The target is a thioesterase family protein from Clostridiaceae, possibly one domain of it. The binding site brings together several strands, adjoining loops and a helix, and the binder is a 124-residue nanobody.

Target sequence: MELGMEHTSQFIVEEHHSAEFLGSGDLEVLATPALIAFLEKTCKDSIRPAMEKELTSVGIHIELDHLKASLIGAQIRCTSEVVAQEGKLIRFTVKAESNGSLIAQGKHTRAIVDRERFLAGLNK

Starting nanobody: DVQLVESGGGLVQPGGSLRLSCAYSGSIDDDWDMDWYRQAPGKERELVAGIPRGSKTYADSTNYADSVKGRFTISRDSAKNTVYLQMNSLKPEDTAVYYCNADRMTGLRFDMYWGQGTQVTVSS

Folding the sequences together gives this model.
Amino acid sequence: MELGMEHTSQFIVEEHHSAEFLGSGDLEVLATPALIAFLEKTCKDSIRPAMEKELTSVGIHIELDHLKASLIGAQIRCTSEVVAQEGKLIRFTVKAESNGSLIAQGKHTRAIVDRERFLAGLNK
Amino acid sequence: DVQLVESGGGLVQPGGSLRLSCAYSGSIDDDWDMDWYRQAPGKERELVAGIPRGSKTYADSTNYADSVKGRFTISRDSAKNTVYLQMNSLKPEDTAVYYCNADRMTGLRFDMYWGQGTQVTVSS
């Protein structure tokens, strides 16, 4: 992976992404955990093409400031940037935008693992 | 206290051989993945060879960078807490600082350590 590599994904807020639906809040607005899932998918997809088939990445850390609410139907643009690669660790900055406004920003860390070895290590 | 100590670098003529050693201590043991990386001046650090936890030697070409396959061999001596990189048929393009890296994922906790590096210079 190259430092400074960016990736952008777009999402539409649906009812099942709302805080009310997920139970993380009482309102029909984009839930913070759903936005985190959008941002994590953006990071995962950004580095997938550079990885061998037997490898995958797992998320191990997320920090997010959720700055603005978004209604159902809003289009969310998620952008990741690779800011460090330290062996098997990839560090990202992330941001989300809607209607030209920043709605969230933060950091994410993924570890590159062998798919089969990681799964085999769980609950043996 | 965790330590990784590389040794065995030096100046060698093209076609020559060197064996690098990485002695590990502290909480690092045979249940850790061990890798060799290298960094040439002005270039990104790149993976050279890896030996997964529980393995003593690795002949599978998929655990080596394409540029070193057939020339380099990684192995582990558990009695000495040491990983080796045998480098044969050395070329000027192998000139770099070589770093030992140890990592272990327990659940989603990722632990990783680097050695200080050892210089390998292949003079043309």

Numbering is sequential along each chain, not by an antibody scheme. All complexes here are modelled, and all binding outcomes are predictions rather than measurements.

Initially, binder D33, D35 and D103 form salt bridges with target K88, and D33 also pairs with target R117. In CDR3, M105 and L108 lie against target F118, with L108 also reaching target V58. Binder F110 contacts target K88, L89 and A111, and binder M112 contacts target E86 and L89. Framework residues Y37 and W114 rest on target G87. Each trial modifies the best binder so far, the working design.

## Trial 1: positions 33 and 52

D33A+P52T is predicted to bind more loosely than the working design. Alanine cannot reproduce the salt bridges from D33 in CDR1 to target K88 and R117, whereas P52 in CDR2 only grazes R117. The lost charge is a plausible cause, but the variant has no reliable pose to inspect.

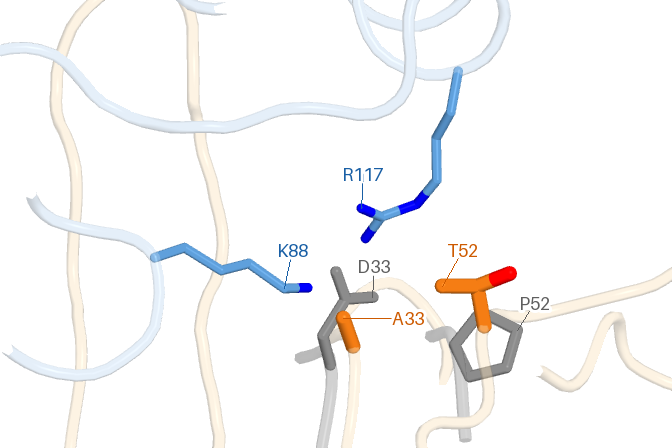
Binder D33A+P52T near target K88 and R117, with old side chains gray, new ones orange and target residues blue. These views use one predicted model apiece and draw its polar contacts as dashes; some don't hold up in repeat predictions, and the text doesn't count them.

## Trial 2: positions 107 and 112

The binder receives G107L+M112L, and the predicted outcome is a steep decline. G107 originally brushes target F118, and M112 lies against target E86 and L89. Replacing glycine may constrain CDR3, although no dependable pose emerges to test this.

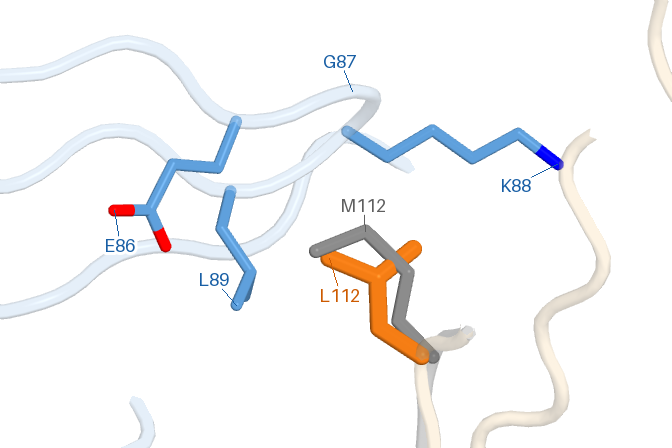
Binder M112L, laid onto the earlier pose, beside target E86, G87, K88 and L89.

## Trial 3: positions 52 and 112

P52Y+M112Q strengthens the modelled interaction. Y52 lightly touches target K88 as well as R117, while Q112 exchanges methionine's packing for a hydrogen bond to the target E86 backbone. CDR2 also engages further: the R53 backbone hydrogen-bonds to target R117, T57 hydrogen-bonds to target E116, and Y58 rests against E116. Either substitution may be responsible, and both are carried forward.

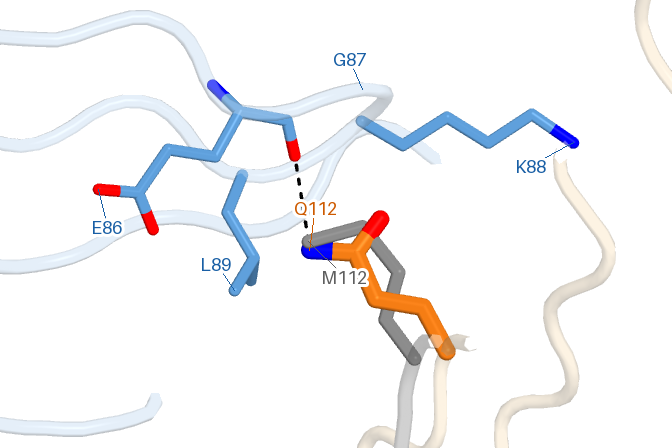
Binder M112Q beside target E86, G87, K88 and L89.

## Trial 4: positions 52 and 58

With Y52L+Y58K, we expect steady binding. L52 grazes target K88 and R117 as tyrosine does, and K58 replaces packing against target E116 with a salt bridge. An exposed charge pair may gain little over contact with water. The working design stands.

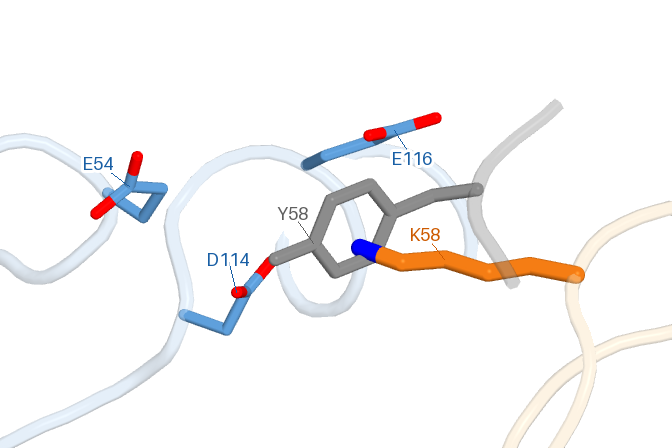
Binder Y58K near target E54, D114 and E116.

## Trial 5: positions 55 and 58

S55G+Y58K is predicted to preserve the working design's affinity. K58 again pairs with target E116, but binder S55 and T57 lose their hydrogen bonds to it, and G55 merely skims target R117. Contacts with E116 appear interchangeable, and neither substitution is kept.

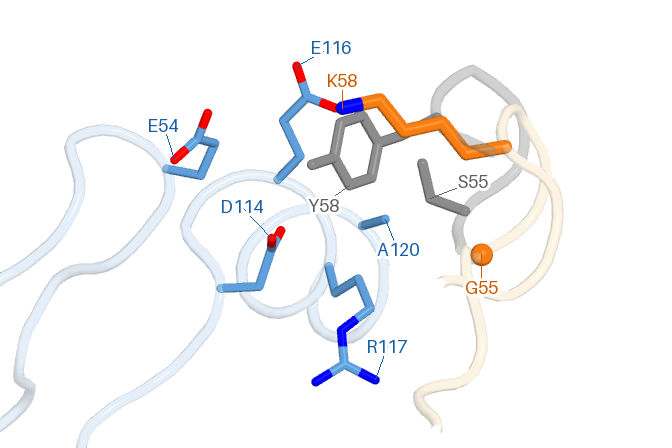
Binder S55G+Y58K near target E54, D114, E116, R117 and A120.

## Trial 6: positions 103 and 108

D103S+L108Y is expected to bind more tightly than the working design. S103 gives up aspartate's packing and salt bridge with target K88, retaining only slight contact. Y108 covers target V58 and F118, as leucine does. Its larger ring may suit this hydrophobic patch, and K88 may not need a third acidic partner. These effects cannot be separated, and both substitutions are retained.

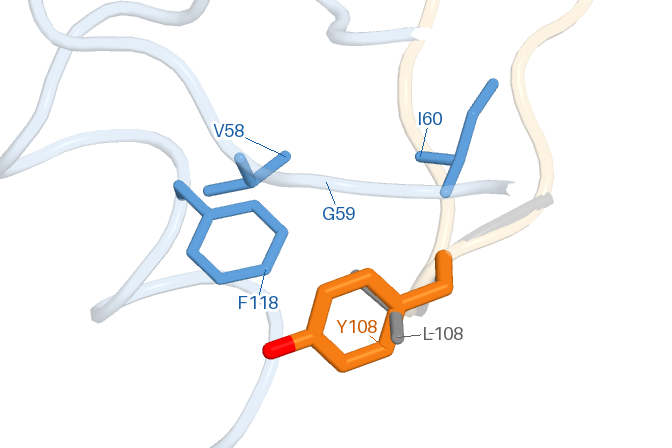
Binder L108Y beside target V58, G59, I60 and F118.

## Trial 7: positions 58 and 112

Introducing Y58G+Q112M brings a predicted decline. G58 loses contact with target E116, and M112 lies against target E86 without glutamine's backbone hydrogen bond. Binder Y37 gains a hydrogen bond to the target G87 backbone and S55 meets target R117, apparently without compensating for the losses.

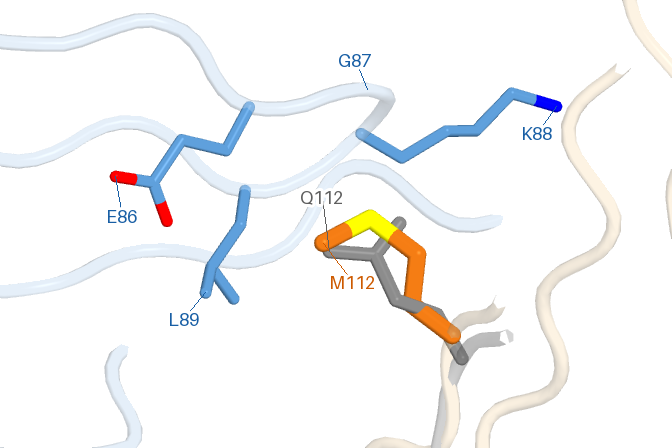
Binder Q112M beside target E86, G87, K88 and L89.

## Trial 8: positions 58 and 110

Y58N+F110L weakens the modelled interaction. N58 makes no lasting contact in place of tyrosine's with target E116, and the smaller L110 keeps target K88 and L89 but loses A111. Either loss may matter. The decline comes despite new hydrogen bonds from binder S103 and Q112 to K88, and contact between Y108 and target I60.

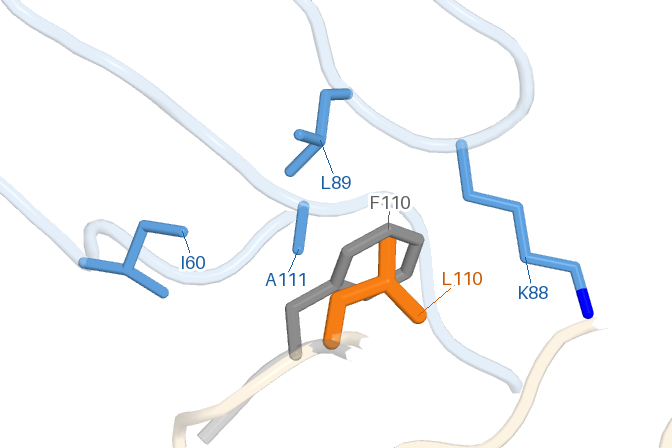
Binder F110L among target I60, K88, L89 and A111.

## Trial 9: positions 54 and 58

With G54D+Y58G, we expect tighter binding. Binder position 54 loses its slight contact with target R117, position 58 leaves target E116, and neither finds a steady partner. Binder S103 gains a hydrogen bond to target K88, but that bond also forms in trial 8, so the contacts do not fully explain the gain.

Both substitutions enter the working design, in which Y52 rests on target R117 and Y108 reaches target I60. Since Y58G is tolerated here, Q112M becomes the likelier cost in trial 7.

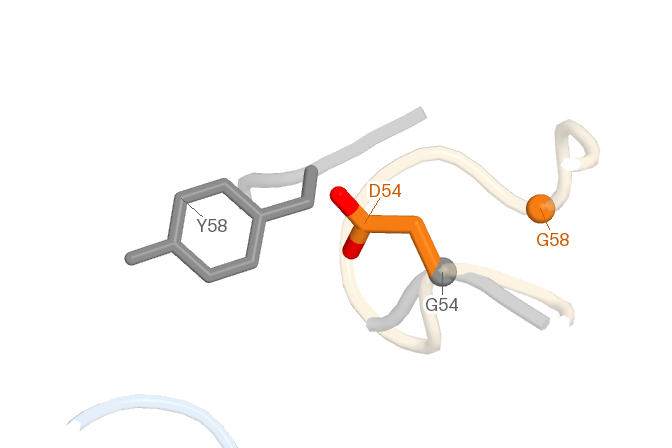
Binder G54D+Y58G, with the old binder laid onto the new pose and no target residue close enough to draw.

## Trial 10: positions 33 and 52

D33G+Y52D is predicted to reduce affinity sharply. G33 forfeits the salt bridges to target K88 and R117, only grazing K88, while D52 leaves R117 to pair with K88. Binder S103 loses its hydrogen bond and Y108 loses target V58, although S55 and K56 meet target E116. The relocated acid seems a poor replacement for one bridging both basic residues.

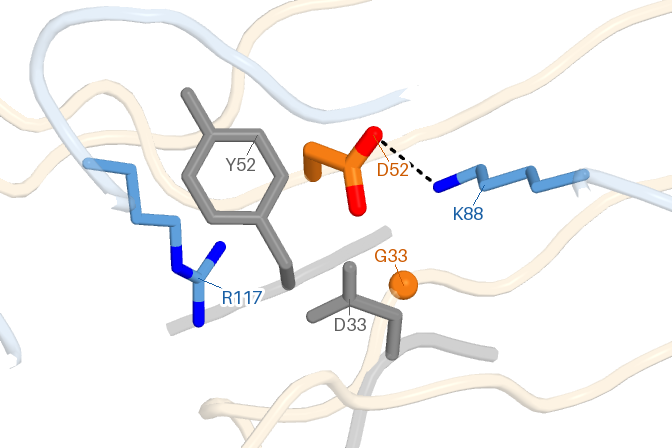
Binder D33G+Y52D near target K88 and R117.

## Trial 11: positions 33 and 110

D33E+F110R is predicted to bind far more loosely than the working design. E33 keeps both salt bridges. R110 retains contact with target K88 and L89 and hydrogen-bonds to the target I112 backbone, but places a positive charge beside K88, which loses its bond to binder S103. Repulsion is a likely cause, outweighing new bonds from the binder D31 and R53 backbones to target R117.

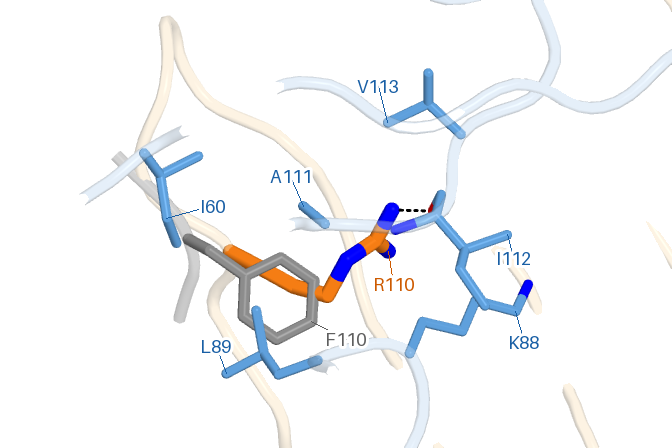
Binder F110R among target I60, K88, L89, A111, I112 and V113.

## Trial 12: positions 110 and 112

The binder receives F110L+Q112L, and predicted binding declines. L110 still contacts target K88 and L89, but L112 cannot make glutamine's hydrogen bond to target E86 and only skims that loop. The salt bridge from binder D35 to K88 also disappears, suggesting a cost in polar anchoring.

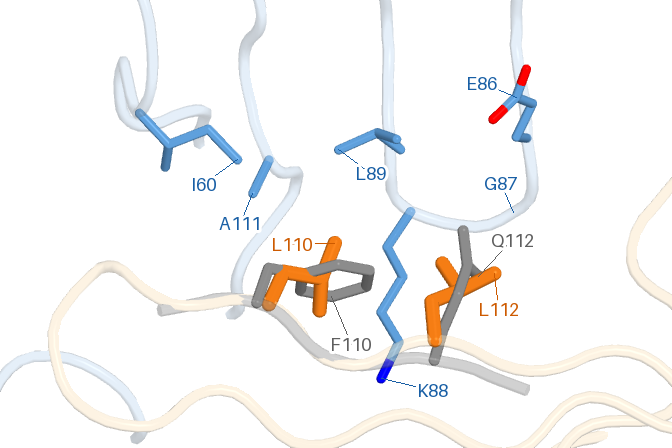
Binder F110L+Q112L near target I60, E86, G87, K88, L89 and A111.

## Trial 13: positions 33 and 107

D33R+G107T greatly weakens the modelled interaction. Arginine reverses the charge that pairs with target K88 and R117, and threonine adds bulk where glycine brushes target F118. Repulsion and loop strain are both plausible, but no trustworthy pose is available.

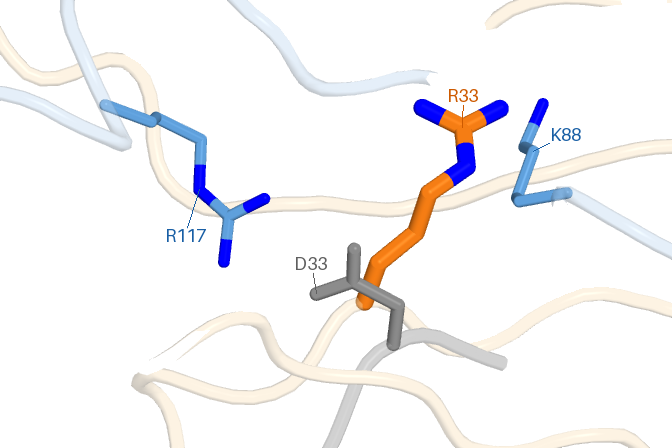
Binder D33R near target K88 and R117.

## Trial 14: positions 52 and 108

With Y52E+Y108W, we expect much looser binding. E52 stays against target R117 and adds a salt bridge, and binder S55 also meets R117. W108 keeps target V58 and F118 but loses I60, while binder M105 loses target A111 and S103 loses its bond to target K88. The bulkier ring may unsettle CDR3, though removing Y52 could contribute.

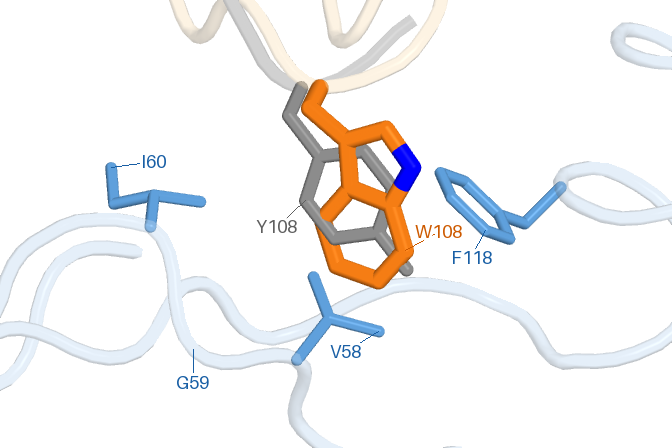
Binder Y108W beside target V58, G59, I60 and F118.

## Trial 15: positions 52 and 110

Y52G+F110L is predicted to reduce affinity greatly. G52 scarcely reaches target R117, and although L110 keeps target K88 and L89, binder M105 loses target A111. New contacts from binder R53 and S55 to R117, and from Q112 to the K88 backbone, apparently cannot offset the removal of two aromatic rings.

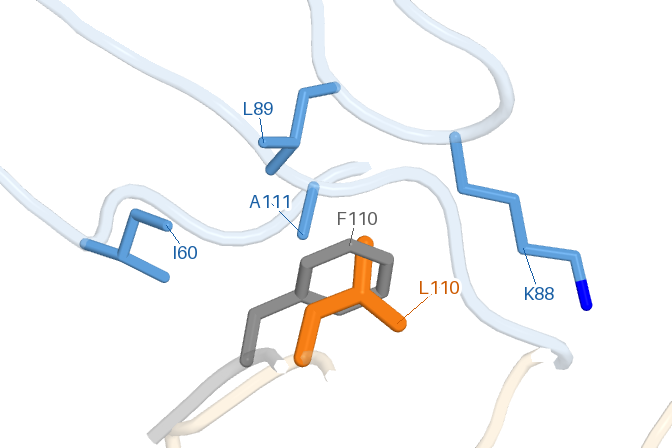
Binder F110L among target I60, K88, L89 and A111.

## Trial 16: positions 56 and 108

K56D+Y108N is expected to bind more loosely than the working design. Binder position 56 has no steady contact before or after. N108 trades packing against target V58, I60 and F118 for a hydrogen bond to the target G59 backbone, so uncovering the hydrophobic patch is the likelier cost.

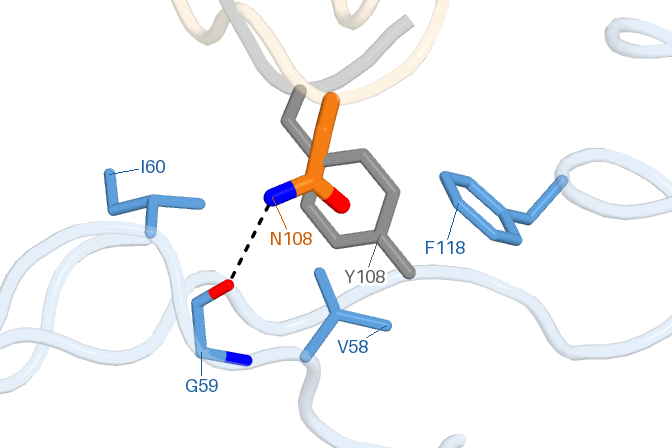
Binder Y108N beside target V58, G59, I60 and F118.

## Trial 17: positions 33 and 110

Introducing D33Q+F110L brings a large predicted decline. Neutral Q33 replaces the salt bridges to target K88 and R117 with a hydrogen bond to R117. L110 keeps K88 and L89, but binder S103 loses its bond to K88 and M105 loses target A111. New bonds from binder D31 to R117 and Q112 to K88 seem insufficient to replace the charge and the ring.

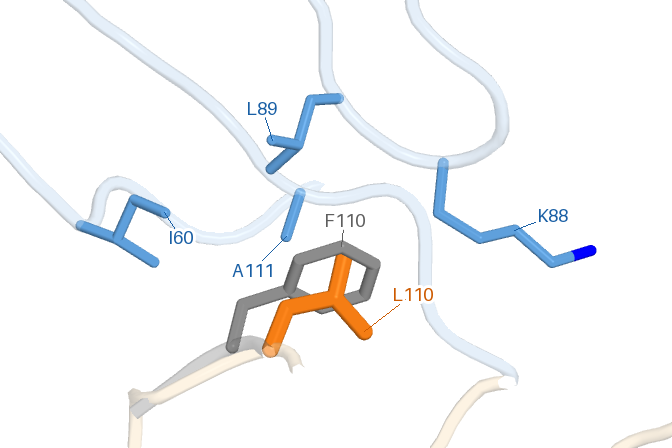
Binder F110L among target I60, K88, L89 and A111.

## Trial 18: positions 35 and 103

D35S+S103R severely weakens the modelled interaction. It removes a salt bridge to target K88 and replaces a serine hydrogen-bonded to that lysine with a positive residue. Both substitutions should make the binder less hospitable to K88, though the pose is too uncertain to confirm this.

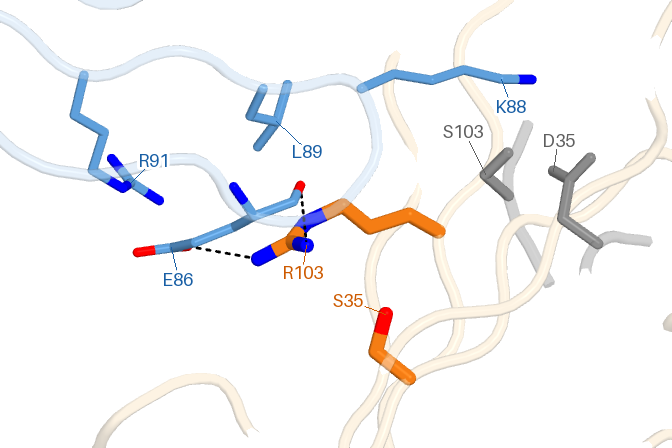
Binder D35S+S103R near target E86, K88, L89 and R91.

## The resulting design

The best design is that of trial 9, carrying P52Y+G54D+Y58G+D103S+L108Y+M112Q. It is predicted to bind far better than the starting nanobody, with a confidently modelled interface.

Final sequence: DVQLVESGGGLVQPGGSLRLSCAYSGSIDDDWDMDWYRQAPGKERELVAGIYRDSKTGADSTNYADSVKGRFTISRDSAKNTVYLQMNSLKPEDTAVYYCNASRMTGYRFDQYWGQGTQVTVSS

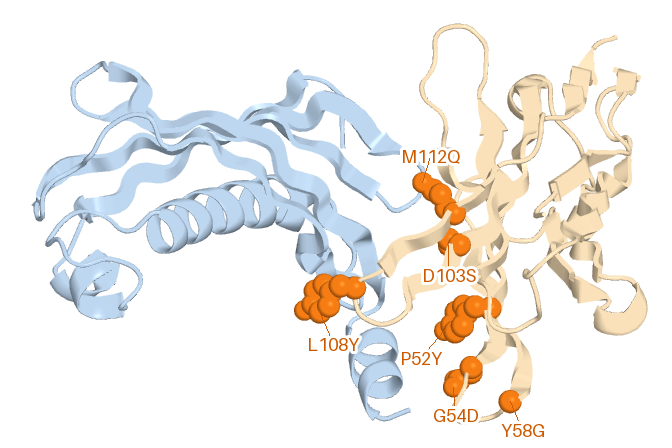
The final complex, with the target pale blue, the binder pale orange and side chains that differ from the start as orange spheres.

Because substitutions are tested in pairs, individual preferences remain inferences. The predictions favor acidic residues at binder positions 33 and 35 facing target K88, with D33 also bridging to R117 and a small polar S103 alongside. They favor Y52 against target R117, Y108 across target V58, I60 and F118, and F110 against target K88 and L89. Q112 supplies a hydrogen bond to the target E86 backbone. Binder M105 on target A111 and F118, Y37 and W114 on target G87, and E44 on target L3 complete the interface but are never varied. Contact with target E116 appears dispensable.

The predictions disfavor positive charge near target K88, loss of either CDR1 acid, and replacement of binder G107, Y108, F110 or Q112 by the alternatives tried. An added salt bridge or hydrogen bond is not in itself a predicted gain, especially when it comes at the expense of aromatic packing.